Interviewer: The target is the conjugal transfer protein TraD from Chlamydiia, or possibly one domain of it: MNQSLEEEKKKLELKKSRLDAKEKKLKEKERKIRTRRLIELGGLVAKSGIEDLNNNELLGALLEIHEARKDEAKVKKWKEKGAKAFEKEHEEKGEALVVTFDEEPERDIKSQLRDLGFSWNRFRKEWYGYGKEEEIKKMFSNAKIEKVE

The starting design is a minibinder of 91 residues: SSLADILAEIIKNPNLSKEEQAAALKAALFQFAMEYGNDYLKEIVESSGELSDDQKEELKRLFDELKRAIESGSSAEINRALDLMEEVVSS

Folding the sequences together gives this model.
């Protein structure tokens, strides 16, 4: 058996190893996406006020939703109702906002942010809290303000 | 409990890199955010010997943010909180 055949075997083994590494990373991404989706669904169950149903009750209700979703007009109404619920919550609580500064703000500015319920994240160098975007922009006109959306 | 054992094992595992520990911890925290109270997770983080005091403090605050994000039903807030936890563990 010559050296050329041995080199071909090594090339195939290297290619298989790279494909295996790509497959592992893809599976990890899929687990992360699925896990984040399950957390989001759990939050919606809690938000709807039905988290205290026992397992049989909750499963039964979900099975009824599964059957009812065949009616596209009903699903559209569900979407509209959900959108209104989110909108009402934003009007009552304000929006999730990130506030950042080019340079460290003065102590008085930091105190105002804390008084409004904003928390400092030392790893991202940003303030996070809830408020009405336009009001926060007026109060901190030298800051960059972004909605978490 | 079995979660406490899982989290402790992830934190103590000498065969995991820091990045692998962060990923495993993040996955465990994701699953428990739906089932358990944040007080339990804070106790696990506080008992860690591998995390700095700054990391412990930030993770405990982020558990409160994650709970609030889950209760809001906002995908953006949930994803932000989870991304921040991964950043803290990886720092």
């Amino acid at each position: 058996m010559n050296q050329s055949l041995e080199e071909e075997k090594k090339k195939l083994e290297l290619k298989k190893s790279r494909l295996d590494a790509k497959e592992k990373k893809l599976k990890e991404k899929e687990r992360k996406i699925r896990t984040r989706r399950l957390i989001e669904l759990g939050g919606l169950v809690a938000k709807s006020g039905i988290e205290d149903l026992n397992n049989n009750e909750l499963l039964g209700a979900l099975l009824e939703i599964h059957e009812a979703r065949k009616d596209e007009a009903k699903v559209k109404k569900w979407k509209e109702k959900g959108a209104k619920a989110f909108e009402k919550e934003h009007e009552e609580k304000g929006e999730a906002l990130v506030v950042t500064f080019d340079e460290e703000p003065e102590r008085d500015i930091k105190s105002q942010l804390r008084d409004l319920g904003f928390s400092w994240n030392r790893f991202r160098k940003e303030w996070y809290g809830y408020g009405k975007e336009e009001e926060i922009k007026k109060m901190f006109s030298n800051a960059k303000i972004e909605k978490v959306e | 409990s079995s979660l406490a054992d899982i989290l402790a094992e992830i934190i103590k595992n000498p065969n995991l890199s820091k990045e692998e520990q962060a990923a495993a911890l993040k996955a465990a925290l994701f699953q428990f955010a739906m089932e358990y109270g944040n007080d339990y997770l804070k106790e696990i983080v506080e008992s860690s010997g591998e995390l700095s005091d700054d990391q412990k403090e930030e993770l405990k605050r982020l558990f409160d943010e994650l709970k609030r994000a889950i209760e809001s039903g906002s995908s953006a807030e949930i994803n932000r909180a989870l991304d921040l936890m991964e950043e803290v563990v990886s720092s």

How does it sit on the target?

Designer: The model cannot place it with any confidence. All the structures and outcomes we discuss are computed, and none comes from a laboratory measurement.

Interviewer: The first round changes binder tyrosine 36 to leucine, in helix 2. With no reliable pose, the tyrosine has no known partners. What happens?

Designer: Predicted affinity increases, and this variant becomes the parent sequence, on which further changes are made. Leu36 rests against Leu38 and Ile39 in a target helix. A branched aliphatic side chain probably fits that hydrophobic patch better than a large ring with a hydroxyl.

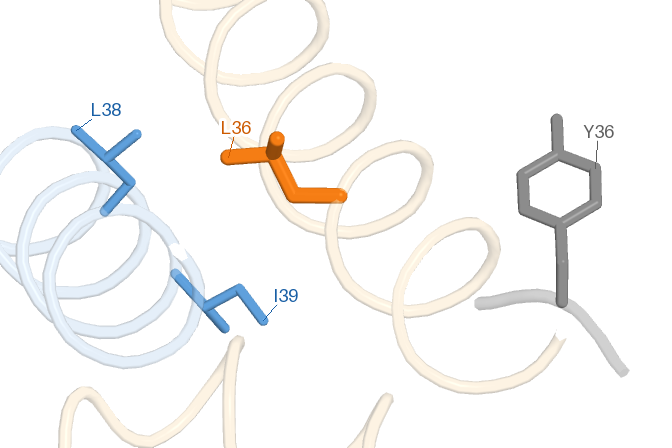
Tyrosine 36 to leucine beside target Leu38 and Ile39, with the old binder laid onto the new pose, the old side chain gray, the new one orange and target residues blue. Each close-up shows one of several predicted models, with close polar atoms joined by dashes; only those that persist from model to model count as bonds in the text.

Interviewer: Next come alanine 33 to leucine and glutamate 43 to aspartate, both in helix 2. The alanine touches target Gly42, and the glutamate forms a salt bridge with target Arg31.

Designer: The effect is predicted to be positive, so both are kept. Each new residue holds the same partner, while binder Phe30 gains contact with target Ala46 and binder Ile11 leaves target Asn55. Leucine may fill the hollow left by glycine's lack of a side chain, but the credit cannot be divided between the changes.

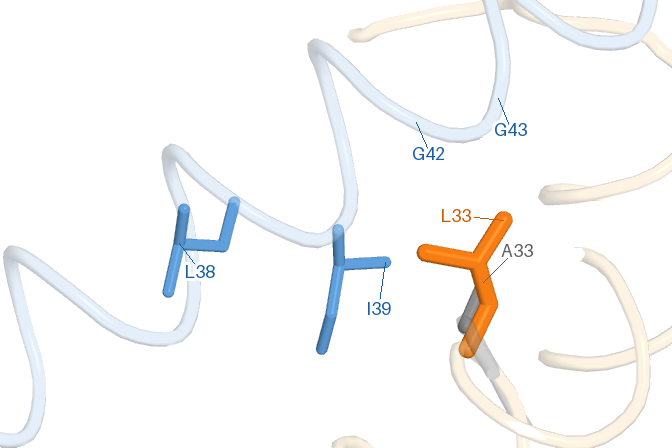
Alanine 33 to leucine, with target Leu38, Ile39, Gly42 and Gly43.

Interviewer: What about leucine 33 to glutamine, at that same spot over target Gly42?

Designer: That variant is expected to be a weaker binder, and leucine stays. Glutamine still reaches the glycine, but binder Leu29 and Phe30 lose their contacts with target Val45 and Ala46, respectively. A polar amide seems less suited to a place where two helices meet closely.

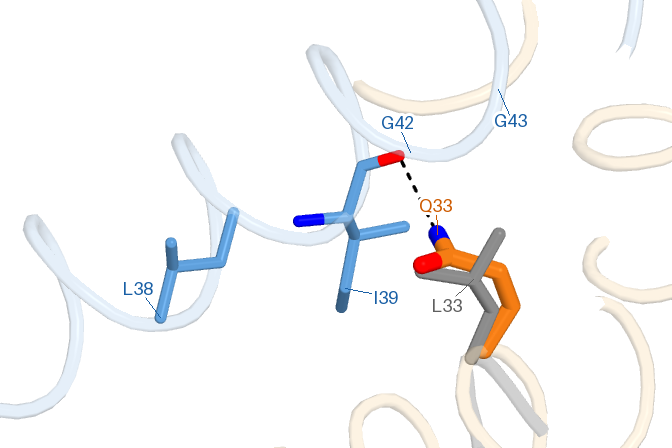
Leucine 33 to glutamine, with target Leu38, Ile39, Gly42 and Gly43.

Interviewer: In helix 4, a round combines isoleucine 78 to tyrosine with glutamate 87 to glutamine. The isoleucine lies against target Ile39 and Glu40, and the glutamate pairs with target Arg124.

Designer: Predicted affinity decreases sharply, and neither change is kept. There is no dependable pose from which to read new contacts. The ring could crowd the target helix, and the neutral amide gives up a charge pair, so either or both may be responsible.

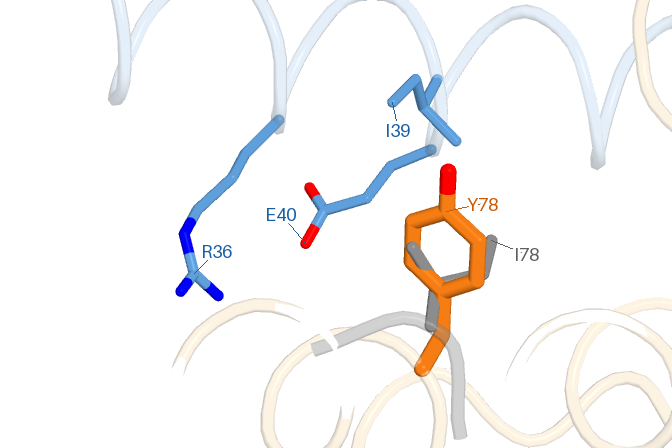
Isoleucine 78 to tyrosine near target Arg36, Ile39 and Glu40, with the variant laid onto the earlier pose.

Interviewer: How does leucine 36 to phenylalanine fare? In the parent sequence, that leucine touches target Ile39.

Designer: By the model, the design is less likely to bind, and its placement becomes uncertain. Leucine remains. Both aromatic residues tried here do worse, which suggests that shape matters as well as hydrophobicity.

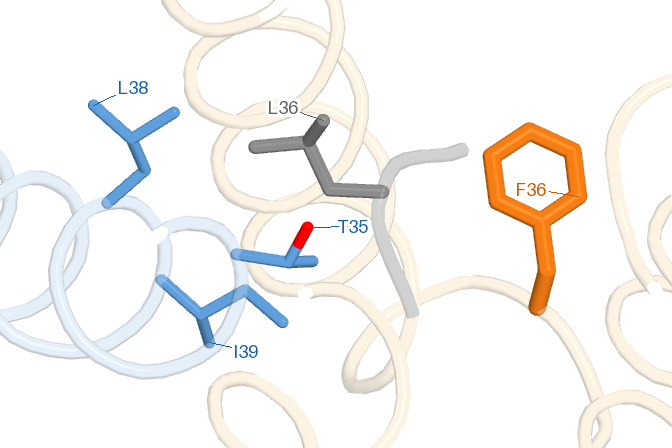
Leucine 36 to phenylalanine near target Thr35, Leu38 and Ile39, with the variant laid onto the earlier pose.

Interviewer: Then serine 74 to leucine, in a binder loop, where the serine only grazes target Phe86?

Designer: The predicted effect is negative, so serine is retained. Leucine does settle against the target's Phe86, normally a favorable pairing, and the contacts do not explain the decline.

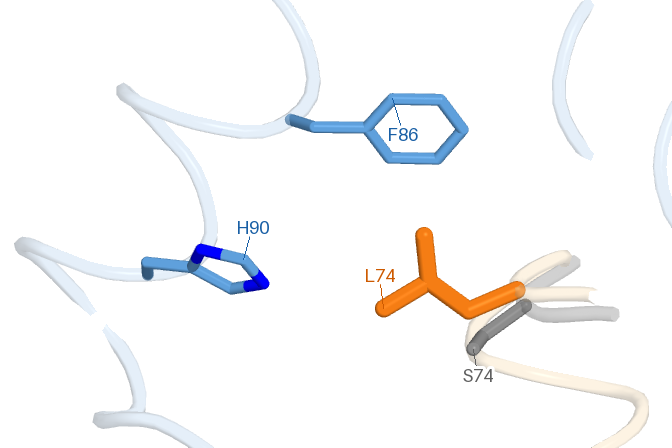
Serine 74 to leucine, with target Phe86 and His90.

Interviewer: Now take alanine 22 to tyrosine with glutamate 87 to aspartate. The alanine, in helix 2, touches target Asp52, and the glutamate has its bridge to target Arg124.

Designer: Predicted affinity decreases, and the parent sequence stands. The model cannot settle on a pose. Extra bulk beside the target loop or the shorter reach of aspartate could hurt, but this round cannot separate them.

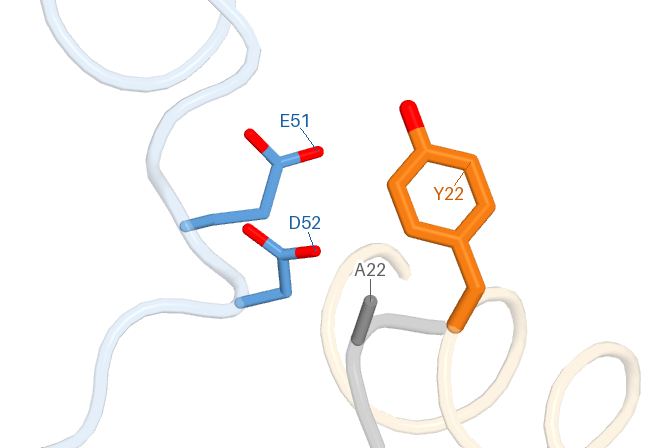
Alanine 22 to tyrosine, with target Glu51 and Asp52.

Interviewer: Binder Leu25, also in helix 2, lies against target Glu51 and Asp52. What comes of changing leucine 25 to glutamine?

Designer: The design is expected to be a much stronger binder and becomes the parent sequence. Gln25 contacts target Glu51, and elsewhere binder Arg61 meets target Ser119. A polar side chain plausibly suits this acidic loop, where leucine would screen charges from water without offering any hydrogen bonds in return.

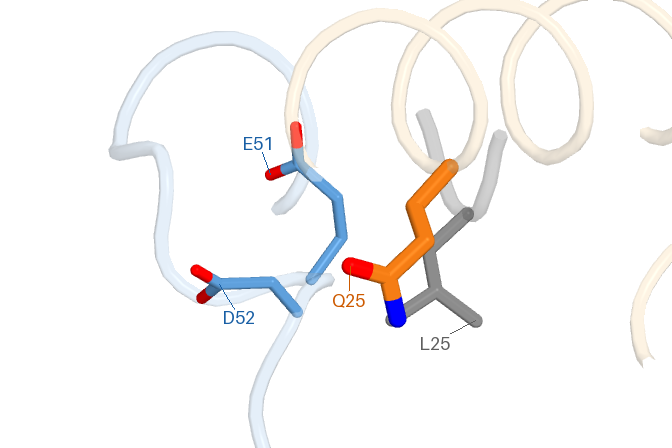
Leucine 25 to glutamine, with target Glu51 and Asp52.

Interviewer: Another round pairs lysine 26 to tyrosine, in helix 2, with glutamate 87 to aspartate. Beforehand, the lysine touches target Glu51 and the glutamate pairs with target Arg124.

Designer: The predicted effect is strongly negative, and both are dropped. Tyr26 lies on target Ala46 and Glu51, while Asp87 keeps the salt bridge. Removing a positive charge near the acidic loop is a plausible cause, though the aspartate is present in both this setback and an earlier one.

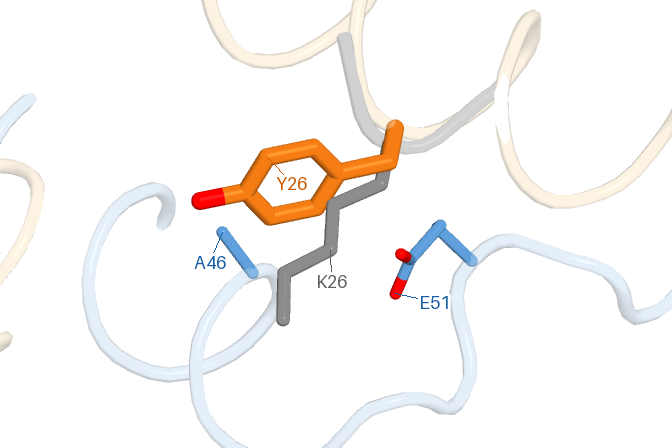
Lysine 26 to tyrosine, with target Ala46 and Glu51.

Interviewer: And tyrosine 40 to alanine? This helix 2 tyrosine stretches across target Lys32, Thr35 and Arg36, and hydrogen bonds to that arginine.

Designer: The model makes this variant far less likely to bind, so tyrosine stays. Alanine has no lasting contact with the target, and binder Asn79 loses a backbone hydrogen bond to target Arg36. The tyrosine appears to be an anchor, offering both a broad surface for long side chains and a polar tip.

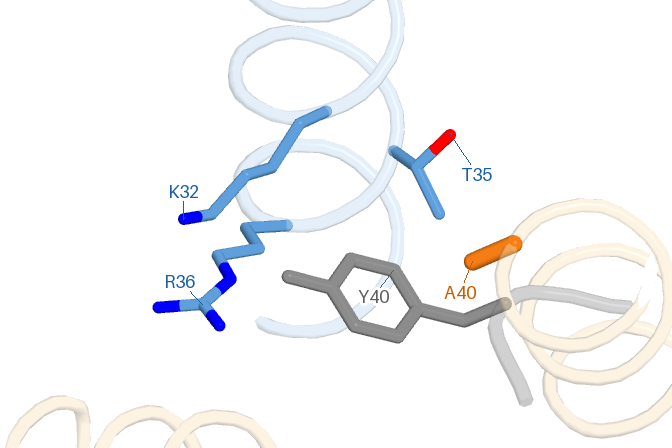
Tyrosine 40 to alanine, with target Lys32, Thr35 and Arg36.

Interviewer: Suppose glycine 37 to aspartate comes with tyrosine 40 to glutamate. The tyrosine has those same partners, and the glycine, a helical turn away, just brushes target Ile39.

Designer: There is a large decrease in predicted affinity, with no trustworthy pose, and neither is adopted. Acids might seem suited to the target's nearby lysine and arginine. However, glutamate probably cannot replace the ring's packing, and aspartate may put a charge beside a hydrophobic residue. Their separate effects are unknown.

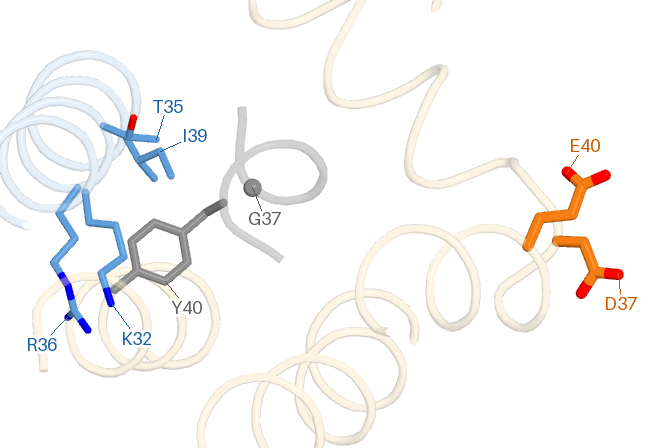
Tyrosine 40 to glutamate and glycine 37 to aspartate near target Lys32, Thr35, Arg36 and Ile39, with the variant laid onto the earlier pose.

Interviewer: In helix 4, binder Asn79 hydrogen bonds to target Arg36 and Glu40. What does asparagine 79 to aspartate do?

Designer: Predicted affinity is essentially unchanged, and the parent sequence keeps asparagine. Aspartate forms a salt bridge with the arginine but sits close to the glutamate, so attraction and repulsion may cancel. Binder Arg61 also loses touch with target Ser119.

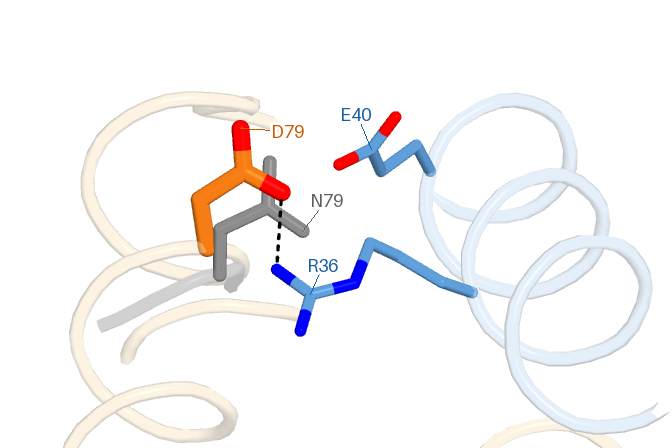
Asparagine 79 to aspartate, with target Arg36 and Glu40.

Interviewer: Further along that helix comes leucine 84 to tryptophan. The leucine leans on target Arg124.

Designer: A weaker binder is expected, so the change is set aside. Tryptophan touches target Arg124 and Tyr128, binder Glu77 gains a salt bridge to target Lys93, and binder Arg80 hydrogen bonds to target Tyr128. Yet binder Ala76 leaves target Val148 and Glu149, and Glu77 leaves target Ala96. The bulky ring may shift helix 4, costing more than the new contacts repay.

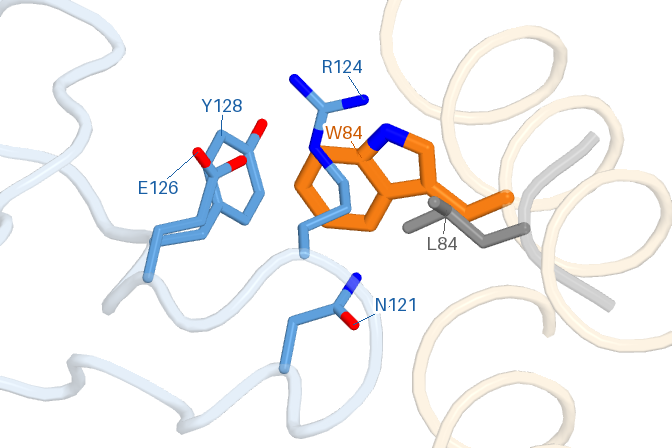
Leucine 84 to tryptophan, with target Asn121, Arg124, Glu126 and Tyr128.

Interviewer: What of phenylalanine 30 to tyrosine, in helix 2? In the current parent sequence, the phenylalanine has no consistent target partner.

Designer: The design is more likely to bind, by the model, and the change is carried forward. Tyr30 sits against target Ala46, and binder Glu58 gains packing with target Asn121. Binder Ala22 leaves target Asp52, and binder Arg80 is no longer close to the like charge of target Arg124. The hydroxyl may help position the ring at a partly exposed edge, though no hydrogen bond from it to the target appears.

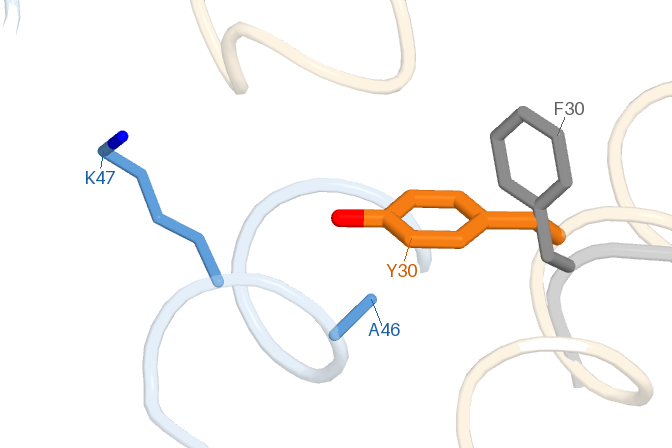
Phenylalanine 30 to tyrosine, with target Ala46 and Lys47.

Interviewer: Consider lysine 26 to methionine. The lysine now lies against target Glu51, forms a salt bridge with it, and hydrogen bonds to the backbone of target Ala46.

Designer: Predicted affinity decreases greatly, and lysine stays. Methionine touches both residues but makes neither polar interaction. Binder Asp54 also loses packing with target Arg122, and binder Arg80 again approaches target Arg124. Since methionine is similar in length, the charged tip is probably what matters, which also fits the earlier tyrosine variant.

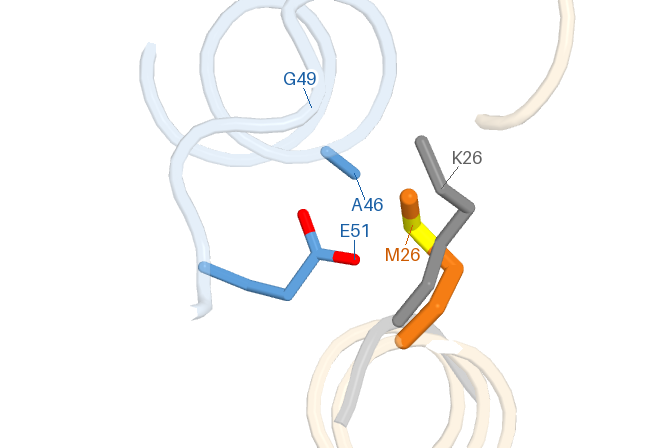
Lysine 26 to methionine, with target Ala46, Gly49 and Glu51.

Interviewer: How about glutamate 58 to aspartate with glutamate 77 to isoleucine? Glu58, in helix 3, touches target Asn121 and Phe123, hydrogen bonding to the former. Glu77, in helix 4, touches target Ala96 and Tyr130, hydrogen bonding to the latter.

Designer: Together they have a negative predicted effect and are not kept. Asp58 pairs with target Arg122, which binder Asp54 loses, while Ile77 contacts target Ala96 and Val148. Binder Leu36 leaves target Leu38, and binder Arg80 nears target Arg124. Losing both hydrogen bonds while merely exchanging a salt bridge may explain it, but neither change is tested alone.

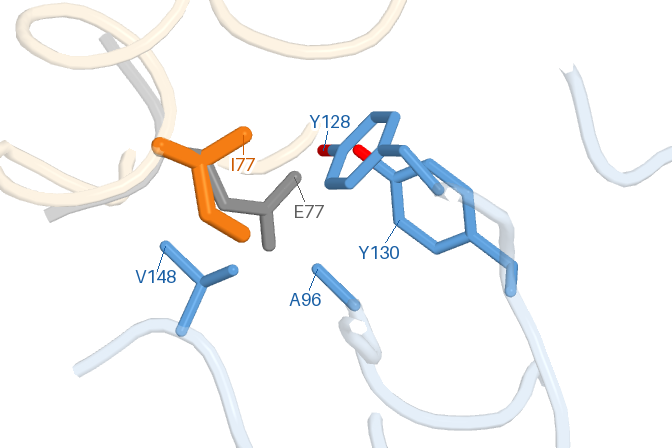
Glutamate 77 to isoleucine, with target Ala96, Tyr128, Tyr130 and Val148.

Interviewer: Which design comes out best overall?

Designer: It carries leucine 25 to glutamine, phenylalanine 30 to tyrosine, alanine 33 to leucine, tyrosine 36 to leucine and glutamate 43 to aspartate. Its modelled interface is confident, and it is expected to be a far stronger binder than the starting design.

Its sequence is: SSLADILAEIIKNPNLSKEEQAAAQKAALYQFLMELGNDYLKDIVESSGELSDDQKEELKRLFDELKRAIESGSSAEINRALDLMEEVVSS

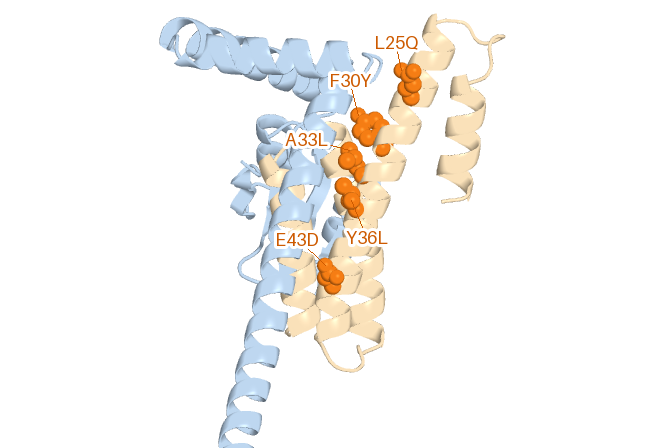
The whole final complex, with the target pale blue, the binder pale orange and side chains that differ from the start as orange spheres.

Interviewer: So what does this target want from a binder?

Designer: Along binder helix 2, the predictions favor leucines at 33 and 36, facing target Gly42, Leu38 and Ile39. They favor tyrosine at 30 against target Ala46, and tyrosine at 40 across target Lys32, Thr35 and Arg36. Beside the target's acidic loop, they prefer polar glutamine at 25 and positively charged lysine at 26.

In helices 3 and 4, the modelled interface places Ile78 on target Ile39 and supplies acids for the target's arginines: Asp54 and Glu57 for Arg122, Asp83 and Glu86 for Arg36, and Glu87 for Arg124. Binder Glu58, Glu77 and Asn79 add hydrogen bonds. The individual worth of these contacts is less certain.

The predictions argue against aromatic rings at binder position 36, glutamine at 33, leucine at 74 and tryptophan at 84. Among single changes, they weigh most heavily against giving up the charge at 26 or the tyrosine at 40.